Mutations in a helical minibinder against NuoE

The target is NuoE, a subunit of NADH-quinone oxidoreductase, from a bacterium of the FCB group. The site combines a proline-bearing helical patch with a neighbouring loop rich in cysteine and glycine.

Target sequence: MYKKICSKYEPTKDNLIHILHEIQDTHPQHYISDEAVEEVSKYLNLPTNHIYGVLTFYSMYSTTPRGKNIIRLCESPPCYIKGSENILRKLKVLLGVETGETSKDGLFTLELSACLGVCGNAPVMMINEDVYGDLTEEKVEEIIEKYRRAQ

Starting binder, 78 residues: SMIEMKIVNAFEEVVRLVQKAGLMKFMMMLHDFNRDIMRQLREVKETESPREKMRMLENIHQDIEDFYREMQERIRNA

All structures and binding changes here come from computation, not from laboratory measurement.

Initially, Glu4, Ile7, Val8, Phe11 and Glu12 on the binder's first helix cover target Pro77, Pro78 and Ile81, while Ile37, Met38 and Leu41 on its second helix gather around target Pro77 and Tyr80. Binder Gln19 and Asn34 hydrogen-bond to the target backbone, and binder Arg42 and Lys45 pair with target Glu75 and Glu85. Each trial mutates the parent, meaning the best design so far.

Trial 1 changes isoleucine 7 to tyrosine, methionine 27 to serine and arginine 42 to methionine. According to the prediction, this makes the binder far worse at holding the target. Binder residue 7 shifts from target Ile81 to Pro77, residue 42 trades its salt bridge for contact with target Tyr80, and binder Gln19 loses its hydrogen bond. Such scattered changes suggest that the binder sits differently.

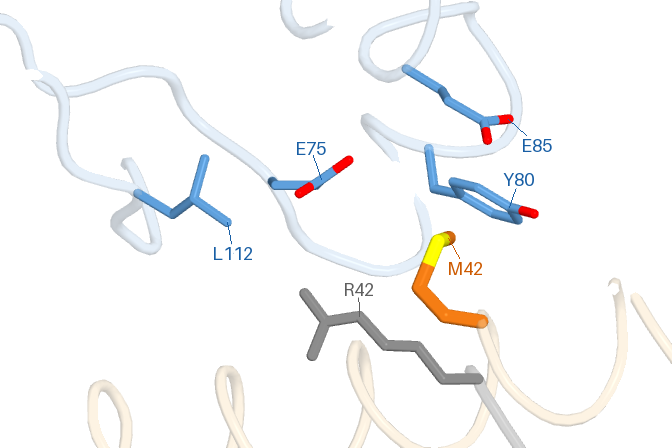
Arginine 42 to methionine, with the old side chain gray, the new one orange and target residues, including Glu75 and Tyr80, blue. Each close-up shows one of several predicted models, with close polar atoms joined by dashes; the discussion ignores those that don't recur across predictions.

Trial 2 changes glutamate 4 and glutamate 12 to aspartate, and asparagine 34 to alanine. Should the binder carry these mutations, its affinity is expected to fall. Binder Asp4 still reaches target Ile81, but the shortened residue 12 only grazes target Pro78. Binder Ala34 cannot hydrogen-bond to the backbone of target Glu75 and also loses target Ser76. Lost reach is a plausible cause.

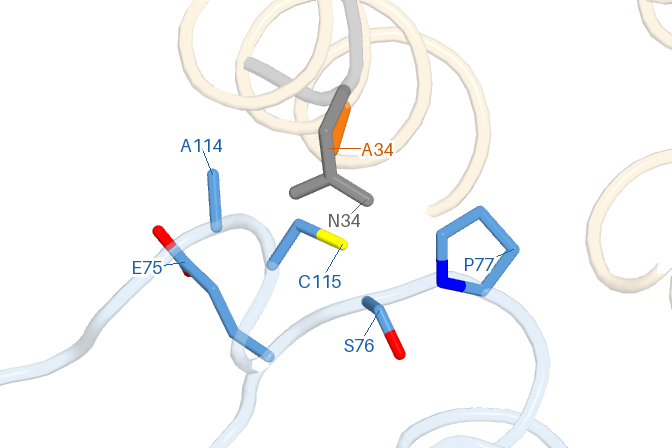
Asparagine 34 to alanine, beside target Glu75, Ser76 and Ala114.

Trial 3 changes glutamate 12 to valine, asparagine 34 to serine and methionine 38 to glutamate. The modelled complex appears less stable than the parent's. Binder Val12 moves to target Cys119, and binder Ser34 lacks the backbone bond. Where binder Met38 spanned target Glu75, Ser76, Pro77 and Tyr80, glutamate keeps only the tyrosine and brings a probably repulsive charge near target Glu75.

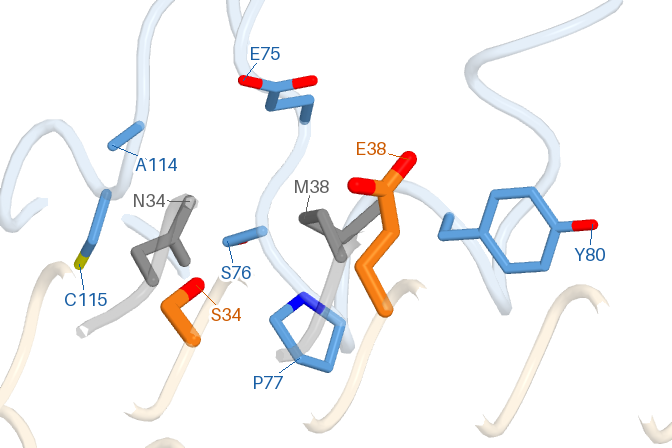
Methionine 38 to glutamate and asparagine 34 to serine, with target Glu75 and Tyr80.

Trial 4 changes glutamate 4 to lysine, methionine 27 to phenylalanine, and both methionine 38 and arginine 42 to tyrosine. Judged against the parent, the predicted hold is much looser. No reliable placement emerges, so the new contacts are unknown. Rigid rings may fit poorly where two flexible side chains met target Glu75.

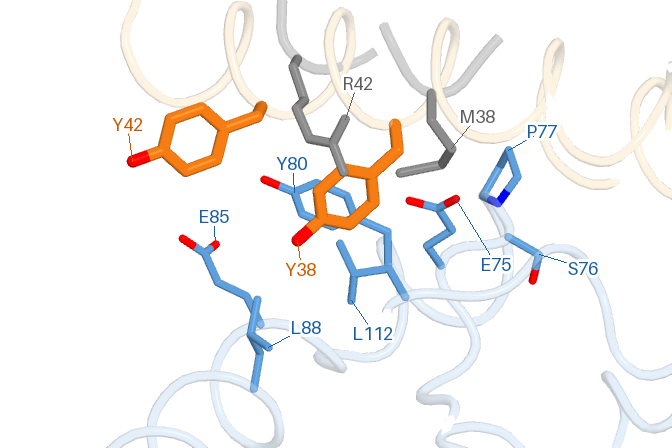
Methionine 38 and arginine 42 to tyrosine, near target Glu75, Tyr80 and Glu85.

Trial 5 changes glutamate 12 to alanine, aspartate 32 to glutamate and asparagine 34 to aspartate. For predicted binding, the set is about neutral, and the parent stays. Binder Ala12 loses target Pro78, while binder Asp34 drops the hydrogen bond but still rests on target Ser76 and Ala114. In possible compensation, binder Glu32 reaches target Phe57 and binder Arg35 pairs with target Glu75.

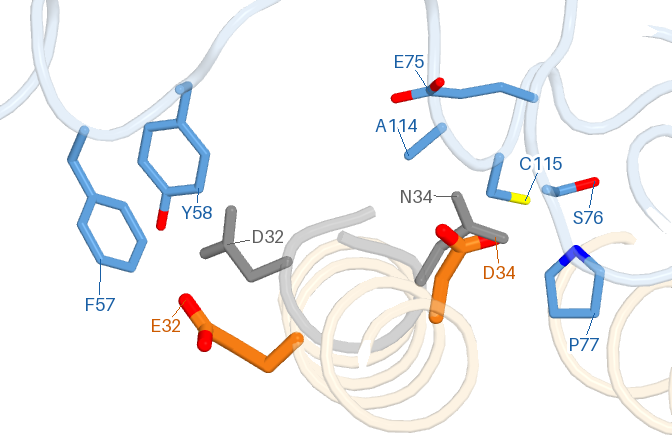
Asparagine 34 to aspartate and aspartate 32 to glutamate, with target Phe57, Ser76 and Ala114.

Trial 6 changes glutamate 4 to phenylalanine, phenylalanine 11 to histidine, valine 15 to tyrosine and arginine 35 to asparagine. The prediction has this binder holding the target far less well. Its position is uncertain. Binder Phe11 had covered target Pro77 and Pro78, and the smaller, more polar histidine may suit those nonpolar rings less.

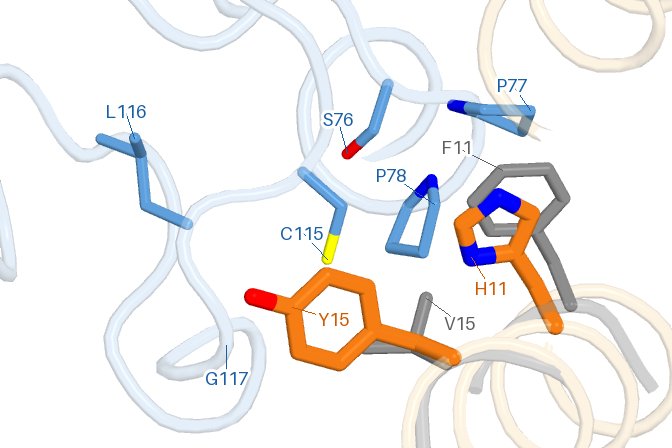
Phenylalanine 11 to histidine and valine 15 to tyrosine, with target Pro77, Pro78 and Gly117.

Trial 7 changes glutamate 4 and methionine 38 to leucine, and leucine 41 to phenylalanine. With these mutations, affinity is predicted to fall sharply. There is no dependable arrangement to inspect. All the new side chains are hydrophobic, so shape may matter as well as greasiness around target Pro77 and Tyr80.

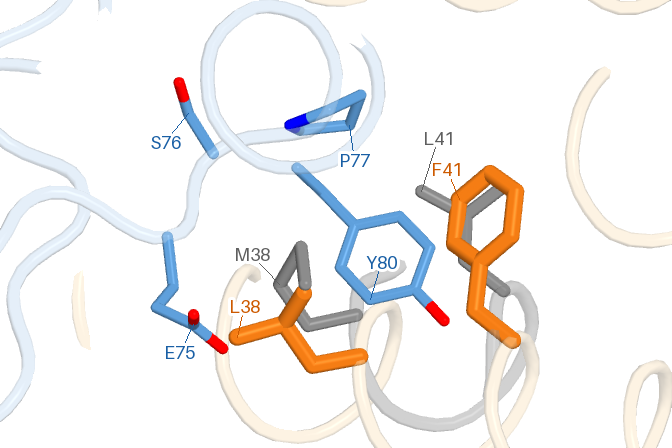
Methionine 38 to leucine and leucine 41 to phenylalanine, by target Pro77 and Tyr80.

Trial 8 changes valine 8 to alanine, phenylalanine 11 to glycine, glutamine 19 to asparagine and leucine 41 to glutamine. Carrying these, the computed complex appears far less stable than the parent's, and its geometry is unresolved. The mutations strip away nonpolar bulk that covered target Pro77, Pro78, Tyr80 and Ile81, and glycine may also weaken the binder's first helix.

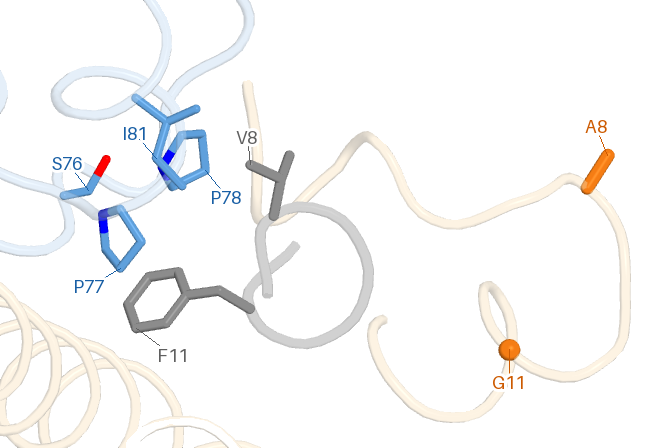
Valine 8 to alanine and phenylalanine 11 to glycine, laid onto the parent's pose by target Pro77, Pro78 and Ile81.

Trial 9 changes glutamate 4 to leucine, histidine 31 to methionine, asparagine 34 to histidine and methionine 38 to leucine. Beside the parent, this variant's modelled hold is much looser. Both leucines keep most of the old contacts, but binder Met31 only brushes target Ala114. Target Glu75 loses its hydrogen bond and salt bridge, and target Ser76 loses binder residues 34 and 38, suggesting a poorer fit along this stretch.

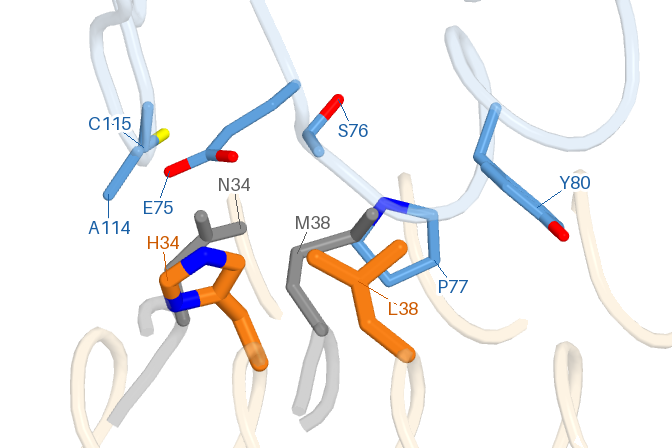
Methionine 38 to leucine and asparagine 34 to histidine, with target Glu75, Ser76 and Pro77.

Trial 10 changes glutamate 12 to tyrosine, methionine 24 to leucine, histidine 31 to arginine and arginine 42 to lysine. For predicted binding the set is beneficial, and all four pass into the new parent. Binder Tyr12 lies against target Pro78, plausibly helping because aromatic rings pack well on proline. Binder Lys42 keeps the salt bridge and adds target Tyr80. Binder Leu24 and Arg31 offer little direct contact, while binder Phe11, Leu30 and Asn34 all gain target Leu116. No mutation can be credited alone.

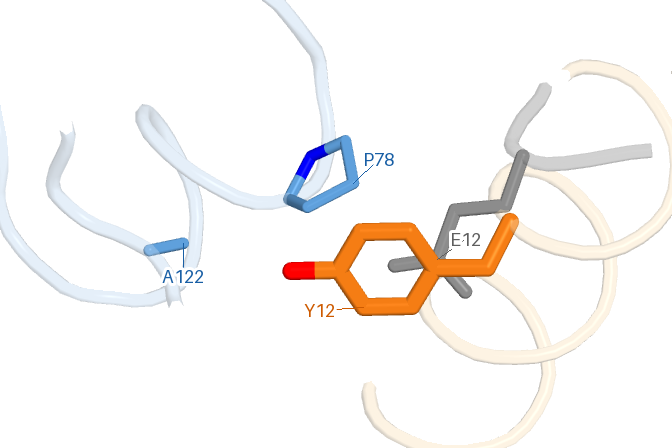
Glutamate 12 to tyrosine, with target Pro78 and Ala122.

Trial 11 changes methionine 27 to threonine, asparagine 34 to phenylalanine, methionine 38 to tryptophan and lysine 42 to phenylalanine. By the prediction, the binder becomes far worse at holding the target, with no trustworthy docking. Large rings on successive helical turns may crowd the surface around target Glu75, and phenylalanine cannot replace either polar link to it.

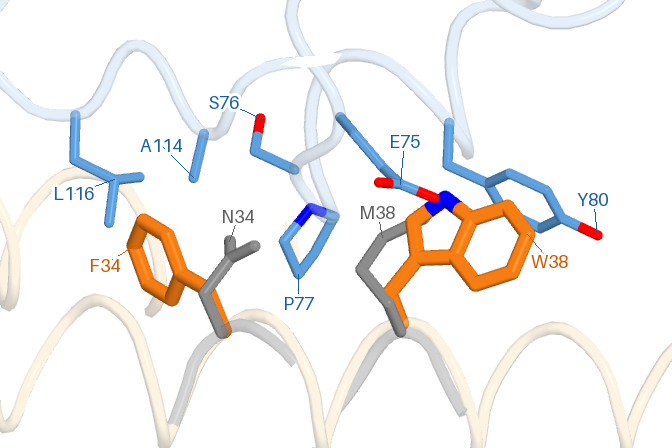
Methionine 38 to tryptophan and asparagine 34 to phenylalanine, laid onto the parent's pose near target Glu75 and Tyr80.

Trial 12 changes glutamine 19 to arginine, arginine 31 to histidine and asparagine 34 to glycine. Should the binder carry these, its computed affinity will drop steeply. Binder Arg19 preserves the backbone bond to target Gly117, and binder His31 meets target Met60. Binder Gly34 gives up its hydrogen bond and packing and may loosen the helix, perhaps outweighing new contacts from binder Tyr12 to target Cys119 and Gly120.

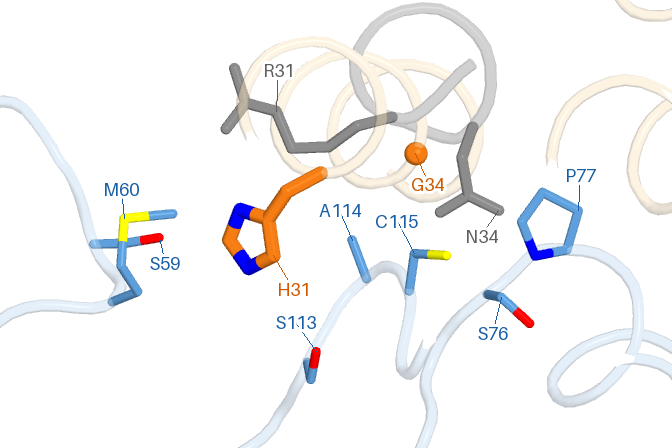
Asparagine 34 to glycine and arginine 31 to histidine, with target Met60, Pro77 and Ala114.

Trial 13 changes glutamine 19 to tryptophan, leucine 30 to tyrosine and methionine 54 to glutamine. The modelled complex appears more stable, and this variant becomes the parent. Binder Trp19 exchanges a hydrogen bond for packing against target Cys115 and Gly117. Binder Tyr30 leaves target Leu116 and bonds to the backbone of target Ala114, while binder Tyr12 bonds to that of target Gly120. Small loop residues leave backbone exposed, which probably suits broad rings with polar tips. Binder Gln54 makes no lasting contact, and binder Lys42 loses its salt bridge, so that bridge seems dispensable.

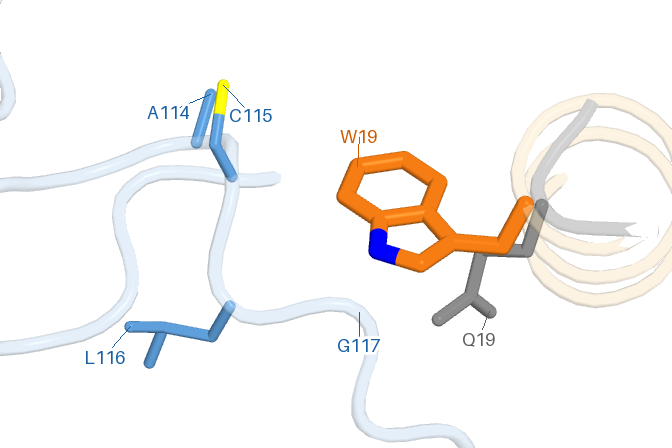
Glutamine 19 to tryptophan, with the old binder laid onto the new pose beside target Cys115 and Gly117.

Trial 14 changes methionine 28 and glutamate 46 to arginine, and arginine 74 to lysine. Judged against the parent, the predicted hold is neither clearly firmer nor looser, and the mutations are not kept. None of these binder positions engages the target steadily before or after, which likely explains the indifference.

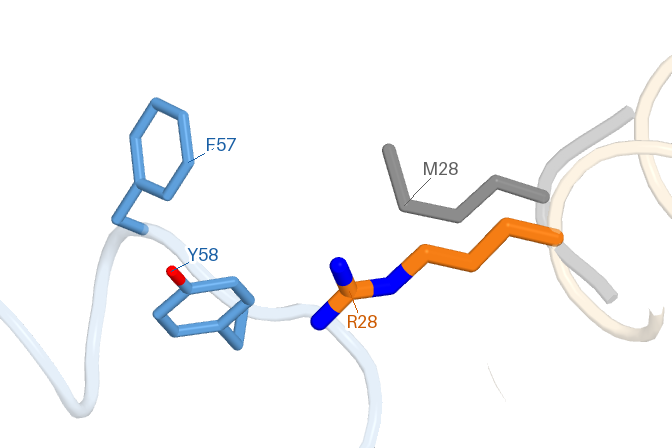
Methionine 28 to arginine, with target Phe57 and Tyr58.

Trial 15 changes phenylalanine 11 to tyrosine, tyrosine 12 to tryptophan, tyrosine 30 to glycine and arginine 31 to isoleucine. For predicted binding, this is strongly detrimental. Binder Tyr11 still covers the prolines, but the backbone bonds to target Gly120 and Ala114 vanish, and binder Val15 and Arg16 leave target Cys119. New contacts around target Phe57, Tyr58 and Met60 apparently do not repay the loss.

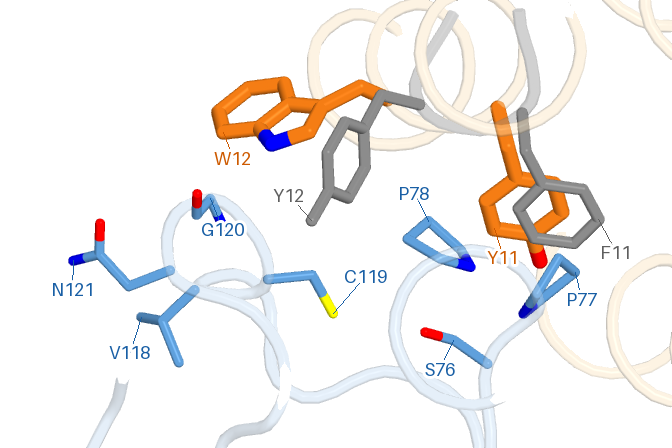
Tyrosine 12 to tryptophan and phenylalanine 11 to tyrosine, with target Pro78, Cys119 and Gly120.

Trial 16 changes valine 8 to isoleucine, methionine 28 and tyrosine 30 to leucine, and lysine 42 to arginine. According to the prediction, the binder holds the target less well. Binder Ile8 adds target Lys82, and binder Arg42 restores the bridge to target Glu75. Binder Leu30 touches target Cys115 but has no hydroxyl for target Ala114, a plausible though unisolated cause.

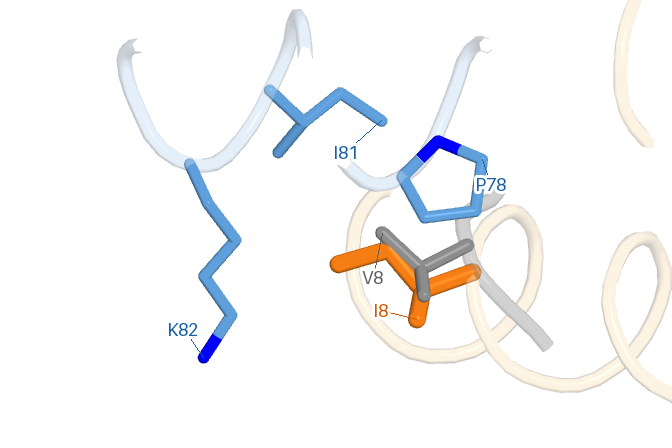
Valine 8 to isoleucine, with target Pro78, Ile81 and Lys82.

Trial 17 changes phenylalanine 11 to methionine, tyrosine 12 to aspartate, leucine 24 to tyrosine and methionine 38 to alanine. With these, affinity is expected to fall greatly. The binder cannot be placed with confidence, perhaps because two rings and a long side chain that enclosed target Pro77 and Pro78 disappear together.

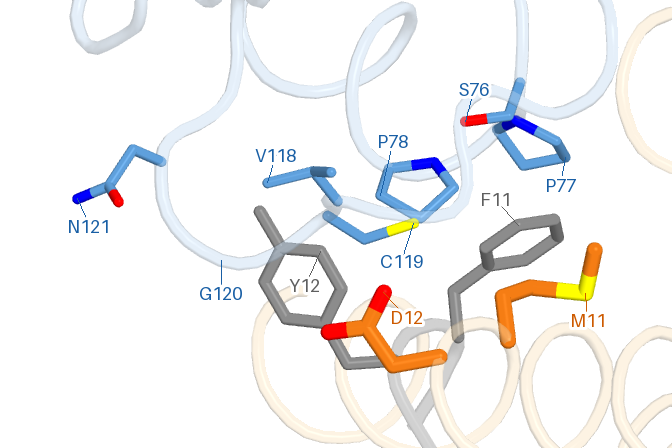
Tyrosine 12 to aspartate and phenylalanine 11 to methionine, with target Pro77, Pro78 and Gly120.

The best design by prediction comes from trial 13. This binder differs from the start by Tyr12, Trp19, Leu24, Tyr30, Arg31, Lys42 and Gln54, and its interface is modelled with confidence.

Final sequence: SMIEMKIVNAFYEVVRLVWKAGLLKFMMMYRDFNRDIMRQLKEVKETESPREKQRMLENIHQDIEDFYREMQERIRNA

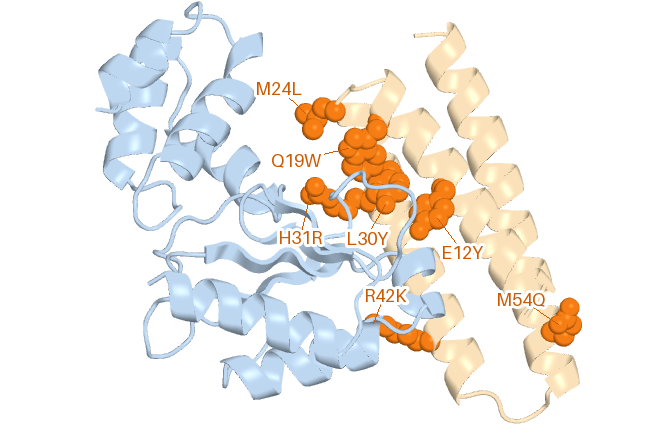
The final complex, target pale blue and binder pale orange, with side chains that differ from the start as orange spheres.

The predictions favor a close nonpolar fit over target Pro77, Pro78, Tyr80 and Ile81, supplied by the binder's aromatic Phe11, flexible Met38 and aliphatic Ile7, Val8, Ile37 and Leu41. Along the target loop from Ala114 to Gly120, they favor binder tyrosines at 12 and 30 that bond to backbone, with tryptophan at 19, although these arrived alongside other mutations. Binder position 34 seems to want a side chain of asparagine's size, since aspartate is the only replacement seen without a predicted loss. Binder Lys45 keeps its pairing with target Glu85, whereas the salt bridge from position 42 appears optional.

The predictions disfavor combinations that replace binder Met38, shrink the side chains covering the target's prolines, put glycine in the contacting helices, or load binder positions 34, 38 and 42 with rings.